A binder for this site on 6-phosphogluconate dehydrogenase (gndA), the NAD(+)-dependent, decarboxylating enzyme of Haloferax volcanii, faces a mixed chemical problem. Glycine-rich loops expose polar backbone beside aliphatic side chains and several charged groups. Covering the nonpolar surface means stripping water from its polar neighbors, which then need new partners.

The target sequence: MQLGVIGLGRMGRIVVDRVLDAGHEVVAFDLSAEAVAAAADAGAEPADSVADLVDRLGDDKRIWLMVPAGDAVDATLDDLDPHLDGDDVVVDGGNSHFEESVRRAEACSAAYLDCGTSGGPAGAELGFSLMVGGPQWAYDELTPVFDAVATGPDGHGHMGDSGSGHYVKMVHNGVEYALMQAYGEGFELLAEGRYDLDLESVAKTWNNGAVIRSWLLELCEEAFREEGSDLGDVDDHVAGGSTGTWTVQEALEQEVPVPLIYQSLAERFGSRADDRFSRRLANRLRYGFGRHEVARKDD

The starting binder, a 127-residue nanobody: QVQLVETGGGLVQPGGSLRLSCTASGFTFSKYAMNWVRQAPGKGLEWLSLISSSGGSTYYADSVKGRFTISRDNAKNTLYLQMNSLQPDDTAVYFCARLTYKENPETGSVTSTFDVWGQGTQVTVSS

Structure prediction before any mutation:
């Protein structure tokens, strides 16, 4: 089939390359002419604007967005909307918050599919895991494209109504935070425990038959291989957390307890603080309660 | 060396018009999307407008939509901002900025950022 692709960063190029390799046709556009030229060298038809891309697509347009989350999605939809009708389909393959995806689905003249995409740059070789929300008929129409972009026929699925794709992806990232924290705590105990261990060997052994095997654990093995069991000069400041925050906010709103997920998020926040007011107060209270000696910051 | 230089600022009366220019050097201008950003006295940066590398797509913040027009001349390595119906709250330093993408290597998520900025040009709207 013919697919328009807007947004040709690394992830958008993976979509283009995989769709082309499956024997489909691609019309490609990006704000960067260099990115368009690279996609054209791979076999895509270049477009020099959103309007030009739309003109090169036939009736019943199928368009995949891989633009940065936020205002860029809305701006791209504003450019597209005058050219779209209810027979067209737009896929948002980015990392938008699910409520924004619901809003966009309601406003879009075309059928809107929110597609949570997992696998990162490794998707070039392995394909992605795709969690798709929106109208069933639009999902079914794009199955040949999802087959090409995903790891295989089981690597994509229709999750439910509009917003459900980005919602399921959001929750996936919340679970990922908890798993990363659990692996981190386990390996820290091993590193600081009573034995002198080769943590690369431990991770490898665990990932070859143990119940806790995972892609995350494979990345742990790689990290110990590259940095050593002491992790070299890797910093303990953990940035990010937006999708983990969204997961906790949704859990609070729905009154669903997710204690491991919010503890993992709290550990990320704590990693950014050197001087905790709460601990200073606790230390001072020991003097007031038990008359213990209190260390003072100003020696 | 990669450089952006803004010109065309100045003093204008309310309701007036002004055209800013941004001249690029040291890189292939036609490969990059370009932006205008402003900073009013005592305020943070406000994104105003974006134009694609070919000039085929343009985008505007709501605060300037309908009043400002972004354009470019790739043969002259120059970005423009035509500002009409100027009001006192348009008083700011105006910067041009080159768009680039930054990819999160863990997730593959892409964000946009501005990696090259001009020195800015002052626009003052006052009676």
């Amino acid at each position: 089939m013919q697919l328009g692709v807007i947004g040709l960063g690394r992830m958008g190029r993976i979509v283009v390359d995989r769709v082309l390799d499956a024997g489909h046709e691609v019309v490609a556009f990006d704000l960067s002419a260099e990115a368009v030229a690279a996609a054209a060298d791979a076999g895509a038809e270049p477009a020099d604007s959103v309007a030009d891309l739309v003109d090169r697509l036939g009736d019943d347009k199928r368009i995949w967005l891989m633009v940065p989350a936020g205002d860029a999605v809305d701006a791209t939809l504003d450019d597209l909307d005058p050219h779209l009708d209810g027979d067209d389909v737009v896929v948002d393959g980015g990392n938008s918050h699910f409520e924004e995806s619901v809003r966009r689905a309601e406003a879009c003249s075309a059928a809107y599919l929110d597609c949570g995409t997992s696998g990162g740059p490794a998707g070039a070789e392995l394909g992605f895991s795709l969690m798709v929300g929106g109208p069933q008929w639009a999902y079914d129409e794009l199955t040949p494209v999802f087959d090409a972009v995903a790891t295989g026929p089981d690597g994509h699925g229709h999750m439910g109504d509009s917003g459900s794709g980005h919602y399921v992806k959001m929750v996936h990232n919340g679970v990922e935070y908890a798993l990363m924290q659990a692996y981190g705590e386990g390996f820290e105990l091993l590193a600081e425990g009573r034995y002198d261990l080769d943590l690369e060997s431990v991770a490898k052994t665990w990932n070859n038959g143990a119940v806790i095997r995972s892609w995350l654990l494979e990345l742990c093995e790689e990290a110990f291989r590259e940095e050593g069991s002491d992790l070299g000069d890797v910093d303990d400041h953990v940035a990010g957390g937006s999708t983990g925050t969204w997961t906790v906010q949704e859990a609070l709103e729905q009154e669903v307890p997710v204690p491991l997920i919010y503890q993992s998020l709290a550990e990320r926040f704590g990693s950014r603080a050197d001087d905790r007011f709460s601990r200073r107060l606790a230390n001072r209270l020991r003097y007031g309660f038990g008359r213990h000696e209190v260390a003072r910051k100003d020696d | 060396q990669v450089q952006l230089v803004e010109t065309g600022g100045g003093l204008v009366q309310p309701g007036g018009s002004l055209r800013l220019s941004c001249t690029a050097s040291g890189f292939t201008f036609s490969k990059y999307a370009m932006n205008w950003v402003r900073q009013a006295p005592g305020k943070g940066l406000e994104w105003l407008s974006l134009i694609s590398s070919s000039g085929g797509s343009t985008y505007y913040a709501d605060s300037v939509k309908g009043r400002f027009t972004i354009s470019r001349d790739n043969a002259k390595n120059t970005l423009y901002l035509q500002m009409n119906s100027l009001q006192p709250d348009d008083t700011a330093v105006y910067f041009c900025a080159r768009l680039t993408y930054k990819e999160n290597p863990e997730t593959g998520s892409v964000t946009s950022t501005f990696d090259v900025w001009g020195q800015g040009t002052q626009v003052t709207v006052s009676s």

All structures and outcomes here were computed, and none rests on a binding measurement. Residues are numbered sequentially along each chain, not by an antibody scheme. Each round mutated the best binder so far, called the reference. Initially this was the starting nanobody, for which no reliable binding mode was predicted.

## Round 1: A33Y/Y59I

The binder mutations A33Y/Y59I, in CDR1 and CDR2 respectively, ranked just as poorly as the start. Adding a ring to one loop and removing one from the other left the nanobody without a dependable placement, so there were no contacts to interpret. Neither mutation was kept.

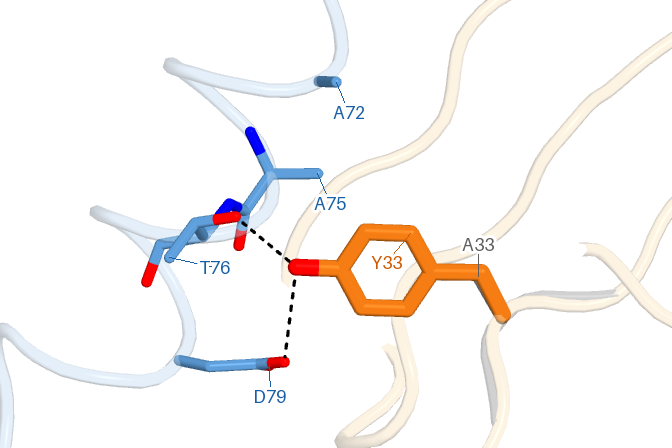
A33Y near target A72, A75, T76 and D79, with the old binder laid onto the new pose, the old side chain in gray, the new one in orange and target residues in blue. Each close-up shows one of several predicted models, with close polar atoms joined by dashes; the text follows the consensus of the predictions, so the two can differ.

## Round 2: S53W/E106D

S53W in CDR2, paired with E106D in CDR3, left the ranking equally low. A large indole and a shorter acid still gave no convincing complex, and the starting nanobody remained the reference.

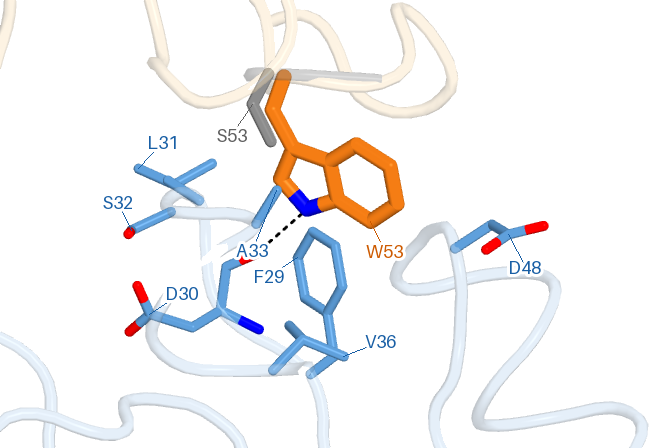
S53W beside target residues F29 through A33, V36 and D48.

## Round 3: S53W/V110R

S53W/V110R was computed to be highly favorable. A defined binding mode emerged, in which binder W53 lay against target L31, S32, A33 and D48 and hydrogen-bonded to the backbone of target D30. From CDR3, R110 rested on target G9 and formed a salt bridge with that same D30.

Indole offers a broad face and a hydrogen-bond donor, while arginine complements the acid, so the two plausibly anchored this loop together. W53 had not sufficed alongside E106D, and V110R was never tested alone, so the credit belongs to the pair. This became the reference.

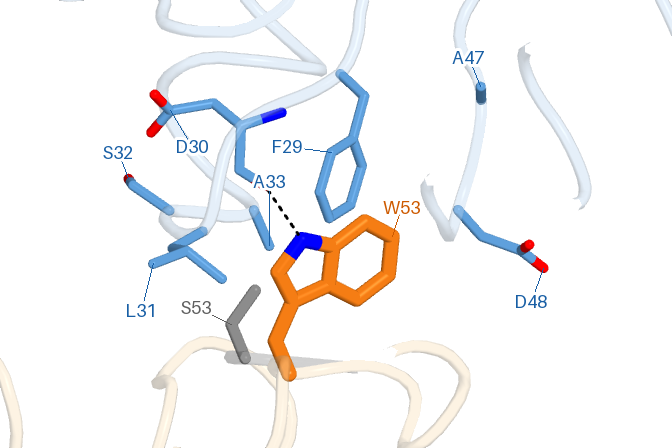
S53W with target F29 through A33, A47 and D48.

## Round 4: S54N

With S54N in CDR2, the nanobody was predicted to bind far more weakly. Binder S54 had nestled against target D48 and hydrogen-bonded to its backbone. Asparagine kept the bond but lost the close fit. Binder W53 also parted from target D48, binder K31 from target A33, and binder A33 from target L31.

New contacts from binder Y101 to target P68 and binder E106 to target R268 did not compensate. The longer amide probably displaced the neighboring loops, and serine was retained.

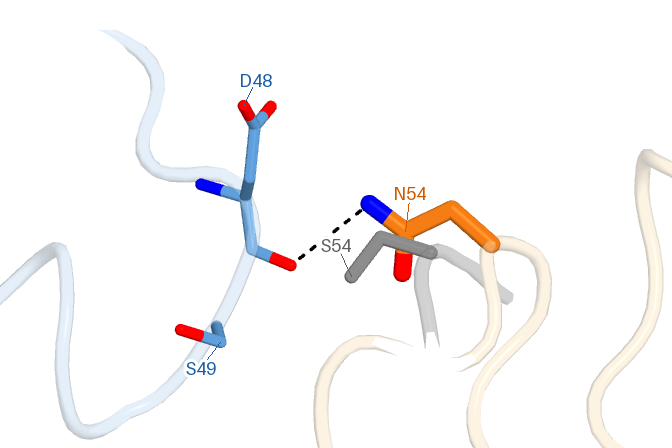
S54N next to target D48 and S49.

## Round 5: E106K/S112Y

The CDR3 pair E106K/S112Y ranked about level with the reference. Binder S112 had only grazed target P68, whereas tyrosine lay against target L31, P68 and A72. Binder position 106 stayed at the fringe of target P121 with either charge. Elsewhere, binder K65 gained a salt bridge to target D78 and binder E103 a hydrogen bond to the target R10 backbone, while binder K31 lost its packing against target A33. The pair was not adopted.

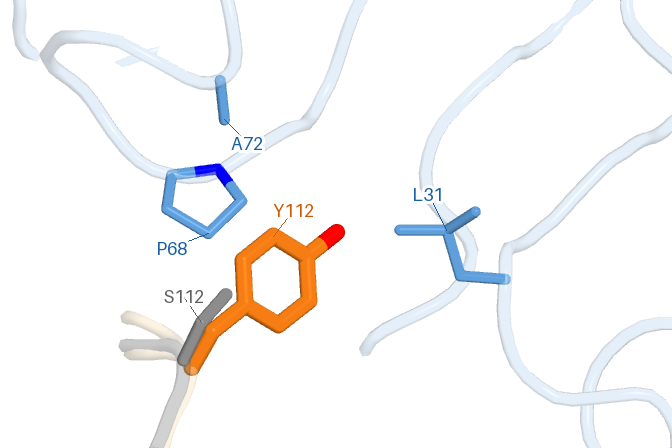
S112Y with target L31, P68 and A72.

## Round 6: E106D/S112Y

The calculation was likewise indifferent to E106D/S112Y. Binder Y112 met target L31 and P68, while binder D106 merely skimmed target G120 and P121. Hydrogen bonds appeared from binder E103 to the target R10 backbone and from binder S109 to target N95, but some packing against target R10 and L31 was lost. The reference stood.

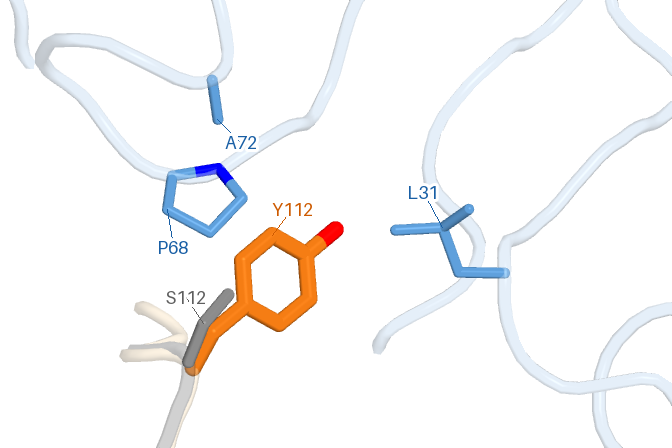
S112Y facing target L31, P68 and A72.

## Round 7: S112Y

On its own, S112Y was favored by the calculation and entered the reference. The ring spanned target L31, P68 and A72, a nonpolar patch that serine was too small to cover, and binder E103 again bonded to the target R10 backbone.

By comparison, both replacements of binder E106 appear to have cancelled this benefit. Charge alone cannot be the reason, since aspartate preserved it, and the marginal contacts at that position offered no clear explanation.

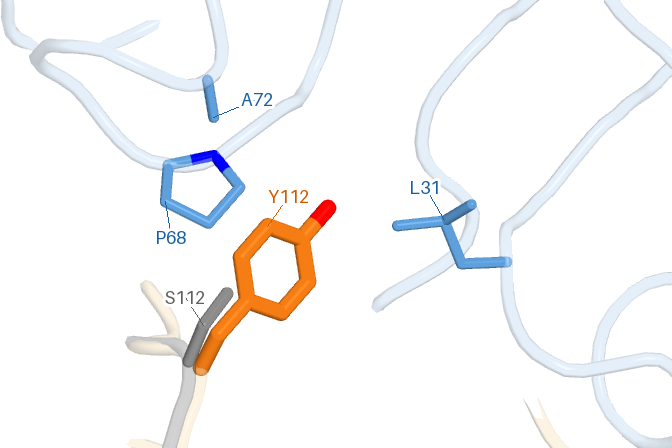
S112Y and the target patch of L31, P68 and A72.

## Round 8: Y32F/S57Y/Y59I/T107Y

Y32F/S57Y/Y59I/T107Y, spread over all three CDRs, ranked far lower, and the model no longer placed the nanobody reliably. In the reference, binder S57 had hydrogen-bonded to the target V50 backbone and to target D79. Binder Y59 had lain along target A75 and D79, also bonding to the latter. Binder Y32 and T107 had made little or no contact.

Disruption of CDR2, perhaps by crowding at position 57, is a reasonable suspicion, but no single mutation can be blamed. All were discarded.

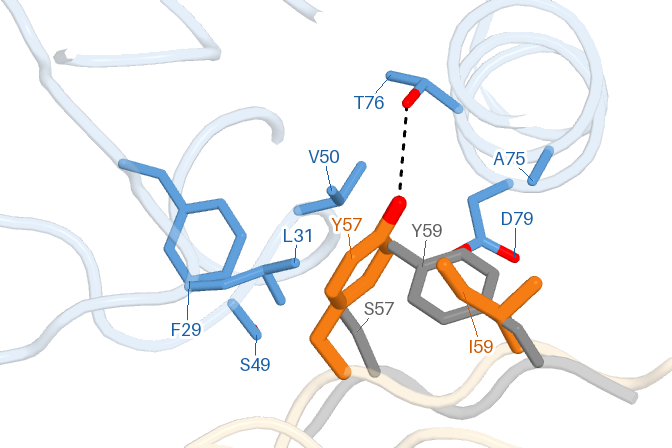
S57Y and Y59I near target V50, A75, T76 and D79.

## Round 9: S57T/Y101F/K102T/S109Y/V116Y

S57T/Y101F/K102T/S109Y/V116Y was predicted to bind slightly more tightly. The largest change in contacts was at CDR3 position 109, where serine had scarcely reached target M11 and N95. Tyrosine settled against target M11, M66, G94 and N95 and hydrogen-bonded to the target G93 backbone. Methionines accommodate aromatic rings well, and exposed backbone offers a partner for a hydroxyl.

Binder F101 fitted more closely against target S32, and binder W53 reached target F29. Binder T57 kept the bond to target V50 but not to D79, while binder T102 and Y116 made no lasting contact. Also lost were the hydrogen bonds from binder Y59 to target D79 and binder E103 to the target R10 backbone, and the packing of binder A33 against target L31. Y109 may have supplied the small gain, but it was not isolated. All five mutations were carried forward.

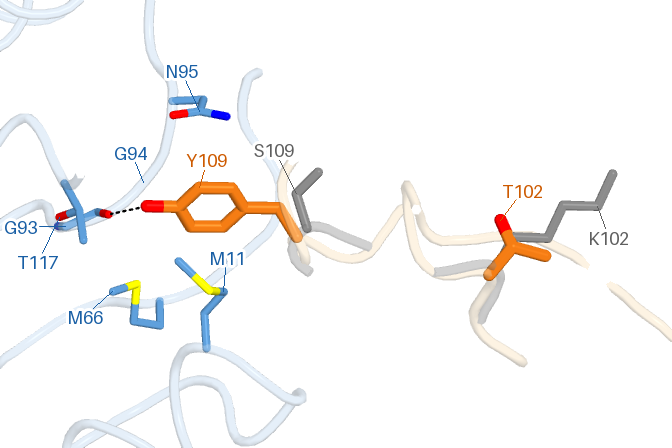
S109Y and K102T, with target M11, M66, G93, G94 and N95.

## Round 10: T57S/T102K/E106K

T57S/T102K/E106K, two reversions and a charge reversal, was computed to be roughly neutral. Binder S57 and Y59 regained their hydrogen bonds to target D79, binder F101 met target L31, and binder K102 had no stable partner. Binder E106 had formed a salt bridge with target R268 in the current reference, whereas lysine only brushed target G120 and P121. Gains and losses may have balanced, and the reference was unchanged.

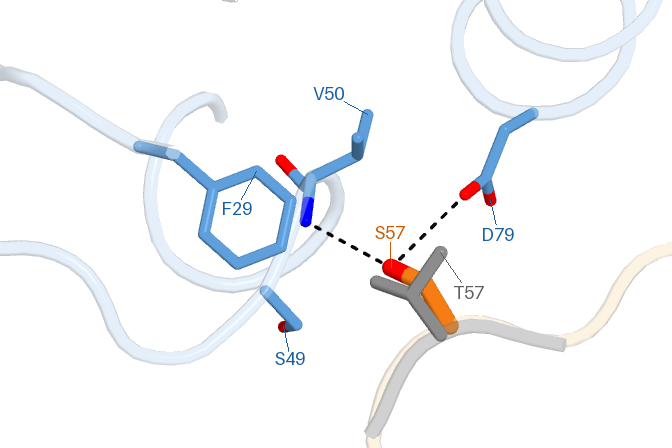
T57S among target F29, S49, V50 and D79.

## Round 11: T57S/T102K/Y109W

The same reversions with Y109W, giving T57S/T102K/Y109W, hardly moved the ranking. Binder W109 covered target M11, M66, G94 and N95 as tyrosine had, without the bond to the target G93 backbone. The bonds to target D79 returned, and binder F101 again touched target L31. Either aromatic seemed acceptable at 109, although the reversions could have masked a cost. Nothing was carried forward.

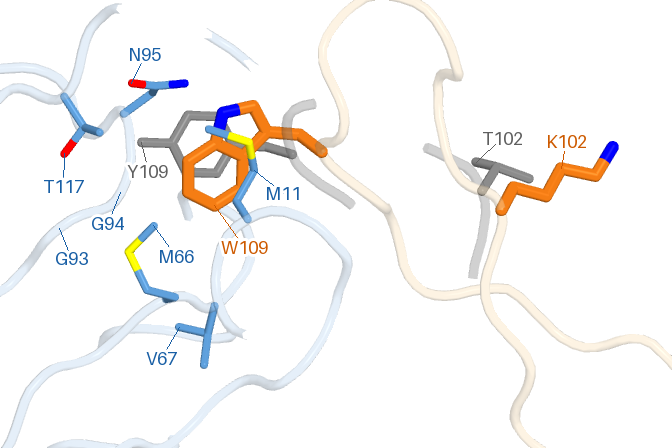
Y109W and T102K, with target M11, M66, V67 and G93 through N95.

## Round 12: T57S/Y59W/T102K

Predicted binding was essentially unchanged by T57S/Y59W/T102K. Where binder Y59 had covered target A75 and D79, tryptophan covered target L31 and A75 and bonded to the A75 backbone. Binder S57 held only the target V50 backbone. Binder A33 replaced binder L50 against target L31, and binder W53 lost target F29. This looked like an even exchange, and the reference was kept.

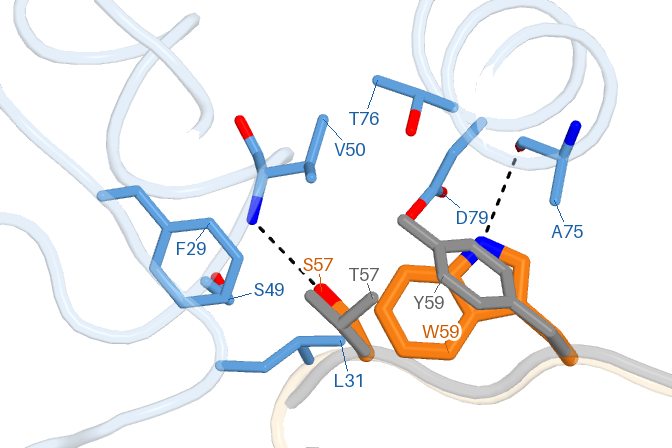
Y59W and T57S near target L31, V50, A75 and D79.

## Round 13: A33V

A33V in CDR1 was strongly disfavored by the calculation. Valine pressed against target L31, which alanine had only grazed, but binder L50 lost its hold on that leucine. Binder K31 also lost both its packing and its backbone-to-backbone hydrogen bond with target A33.

New polar links from binder W53, Y59 and K65 to target L31, D79 and D78, respectively, did not rescue it. The branched side chain probably acted as a wedge in a tight space, and alanine stayed.

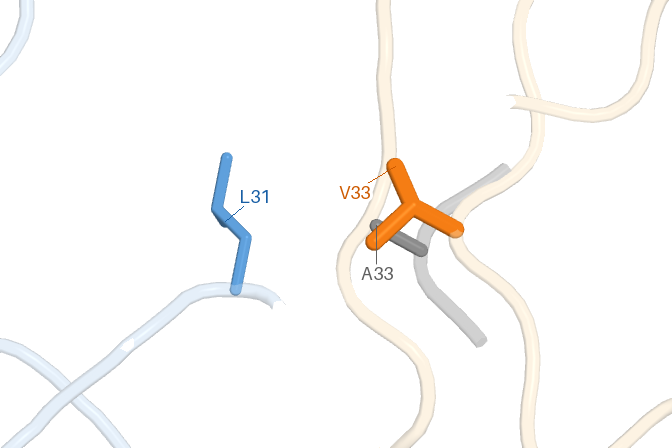
Binder A33V beside target L31.

## Round 14: T111D

T111D in CDR3 ranked about the same as the reference. Both side chains only skirted target P68, which suggests a tolerant edge position. Binder Y59 gained contact with target T76 and binder K65 with target D78, while binder K31 lost its backbone bond to target A33 and binder W53 its contact with target V36. The mutation was not kept.

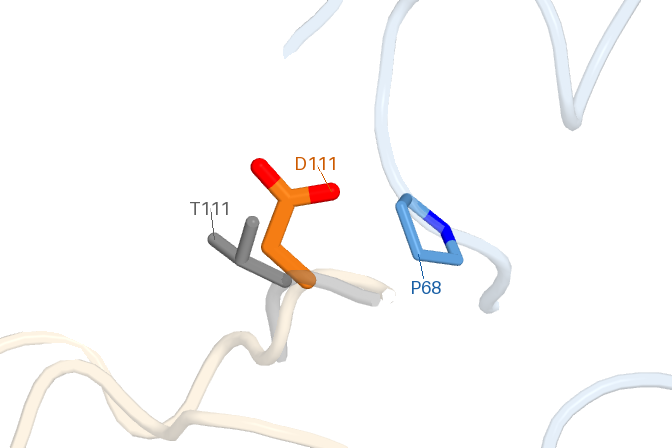
T111D next to target P68.

## The resulting design

The best design came from round 9 and ranked far higher than the start, with a confidently modelled interface. It carried S53W/S57T/Y101F/K102T/S109Y/V110R/S112Y/V116Y.

Its sequence: QVQLVETGGGLVQPGGSLRLSCTASGFTFSKYAMNWVRQAPGKGLEWLSLISWSGGTTYYADSVKGRFTISRDNAKNTLYLQMNSLQPDDTAVYFCARLTFTENPETGYRTYTFDYWGQGTQVTVSS

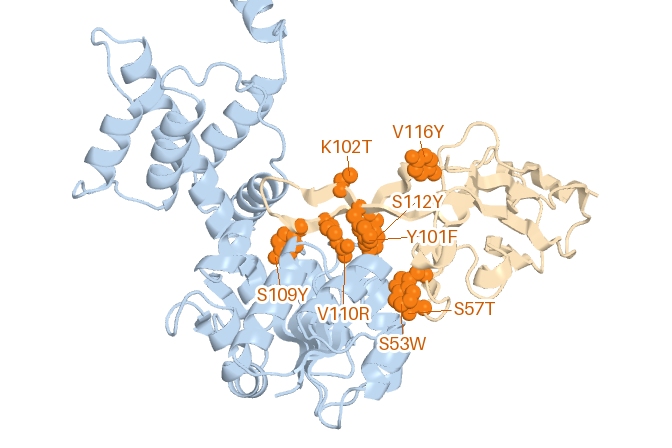
The whole final complex, with the target in pale blue, the binder in pale orange and side chains that differ from the start as orange spheres.

## What the target wants

The predictions favored a grip on the target loop around D30 and L31, with tryptophan at binder position 53 lying along it and arginine at 110 pairing with the acid. They also favored tyrosine at binder 112, covering target L31, P68 and A72. Less certainly, an aromatic at binder 109 suited target M11 and M66.

Around this core, binder L50 and L99 flanked target L31, and binder E103 and E106 paired with target R10 and R268. Serine or threonine was accepted at binder 57, and tyrosine or tryptophan at 59.

The calculations argued against enlarging binder A33 to valine or S54 to asparagine, and against the combination that placed tyrosine at 57 and isoleucine at 59. Replacing binder E106 brought no benefit. Added bulk was favored where it reached uncovered target surface, and disfavored where it appeared to pry existing contacts apart.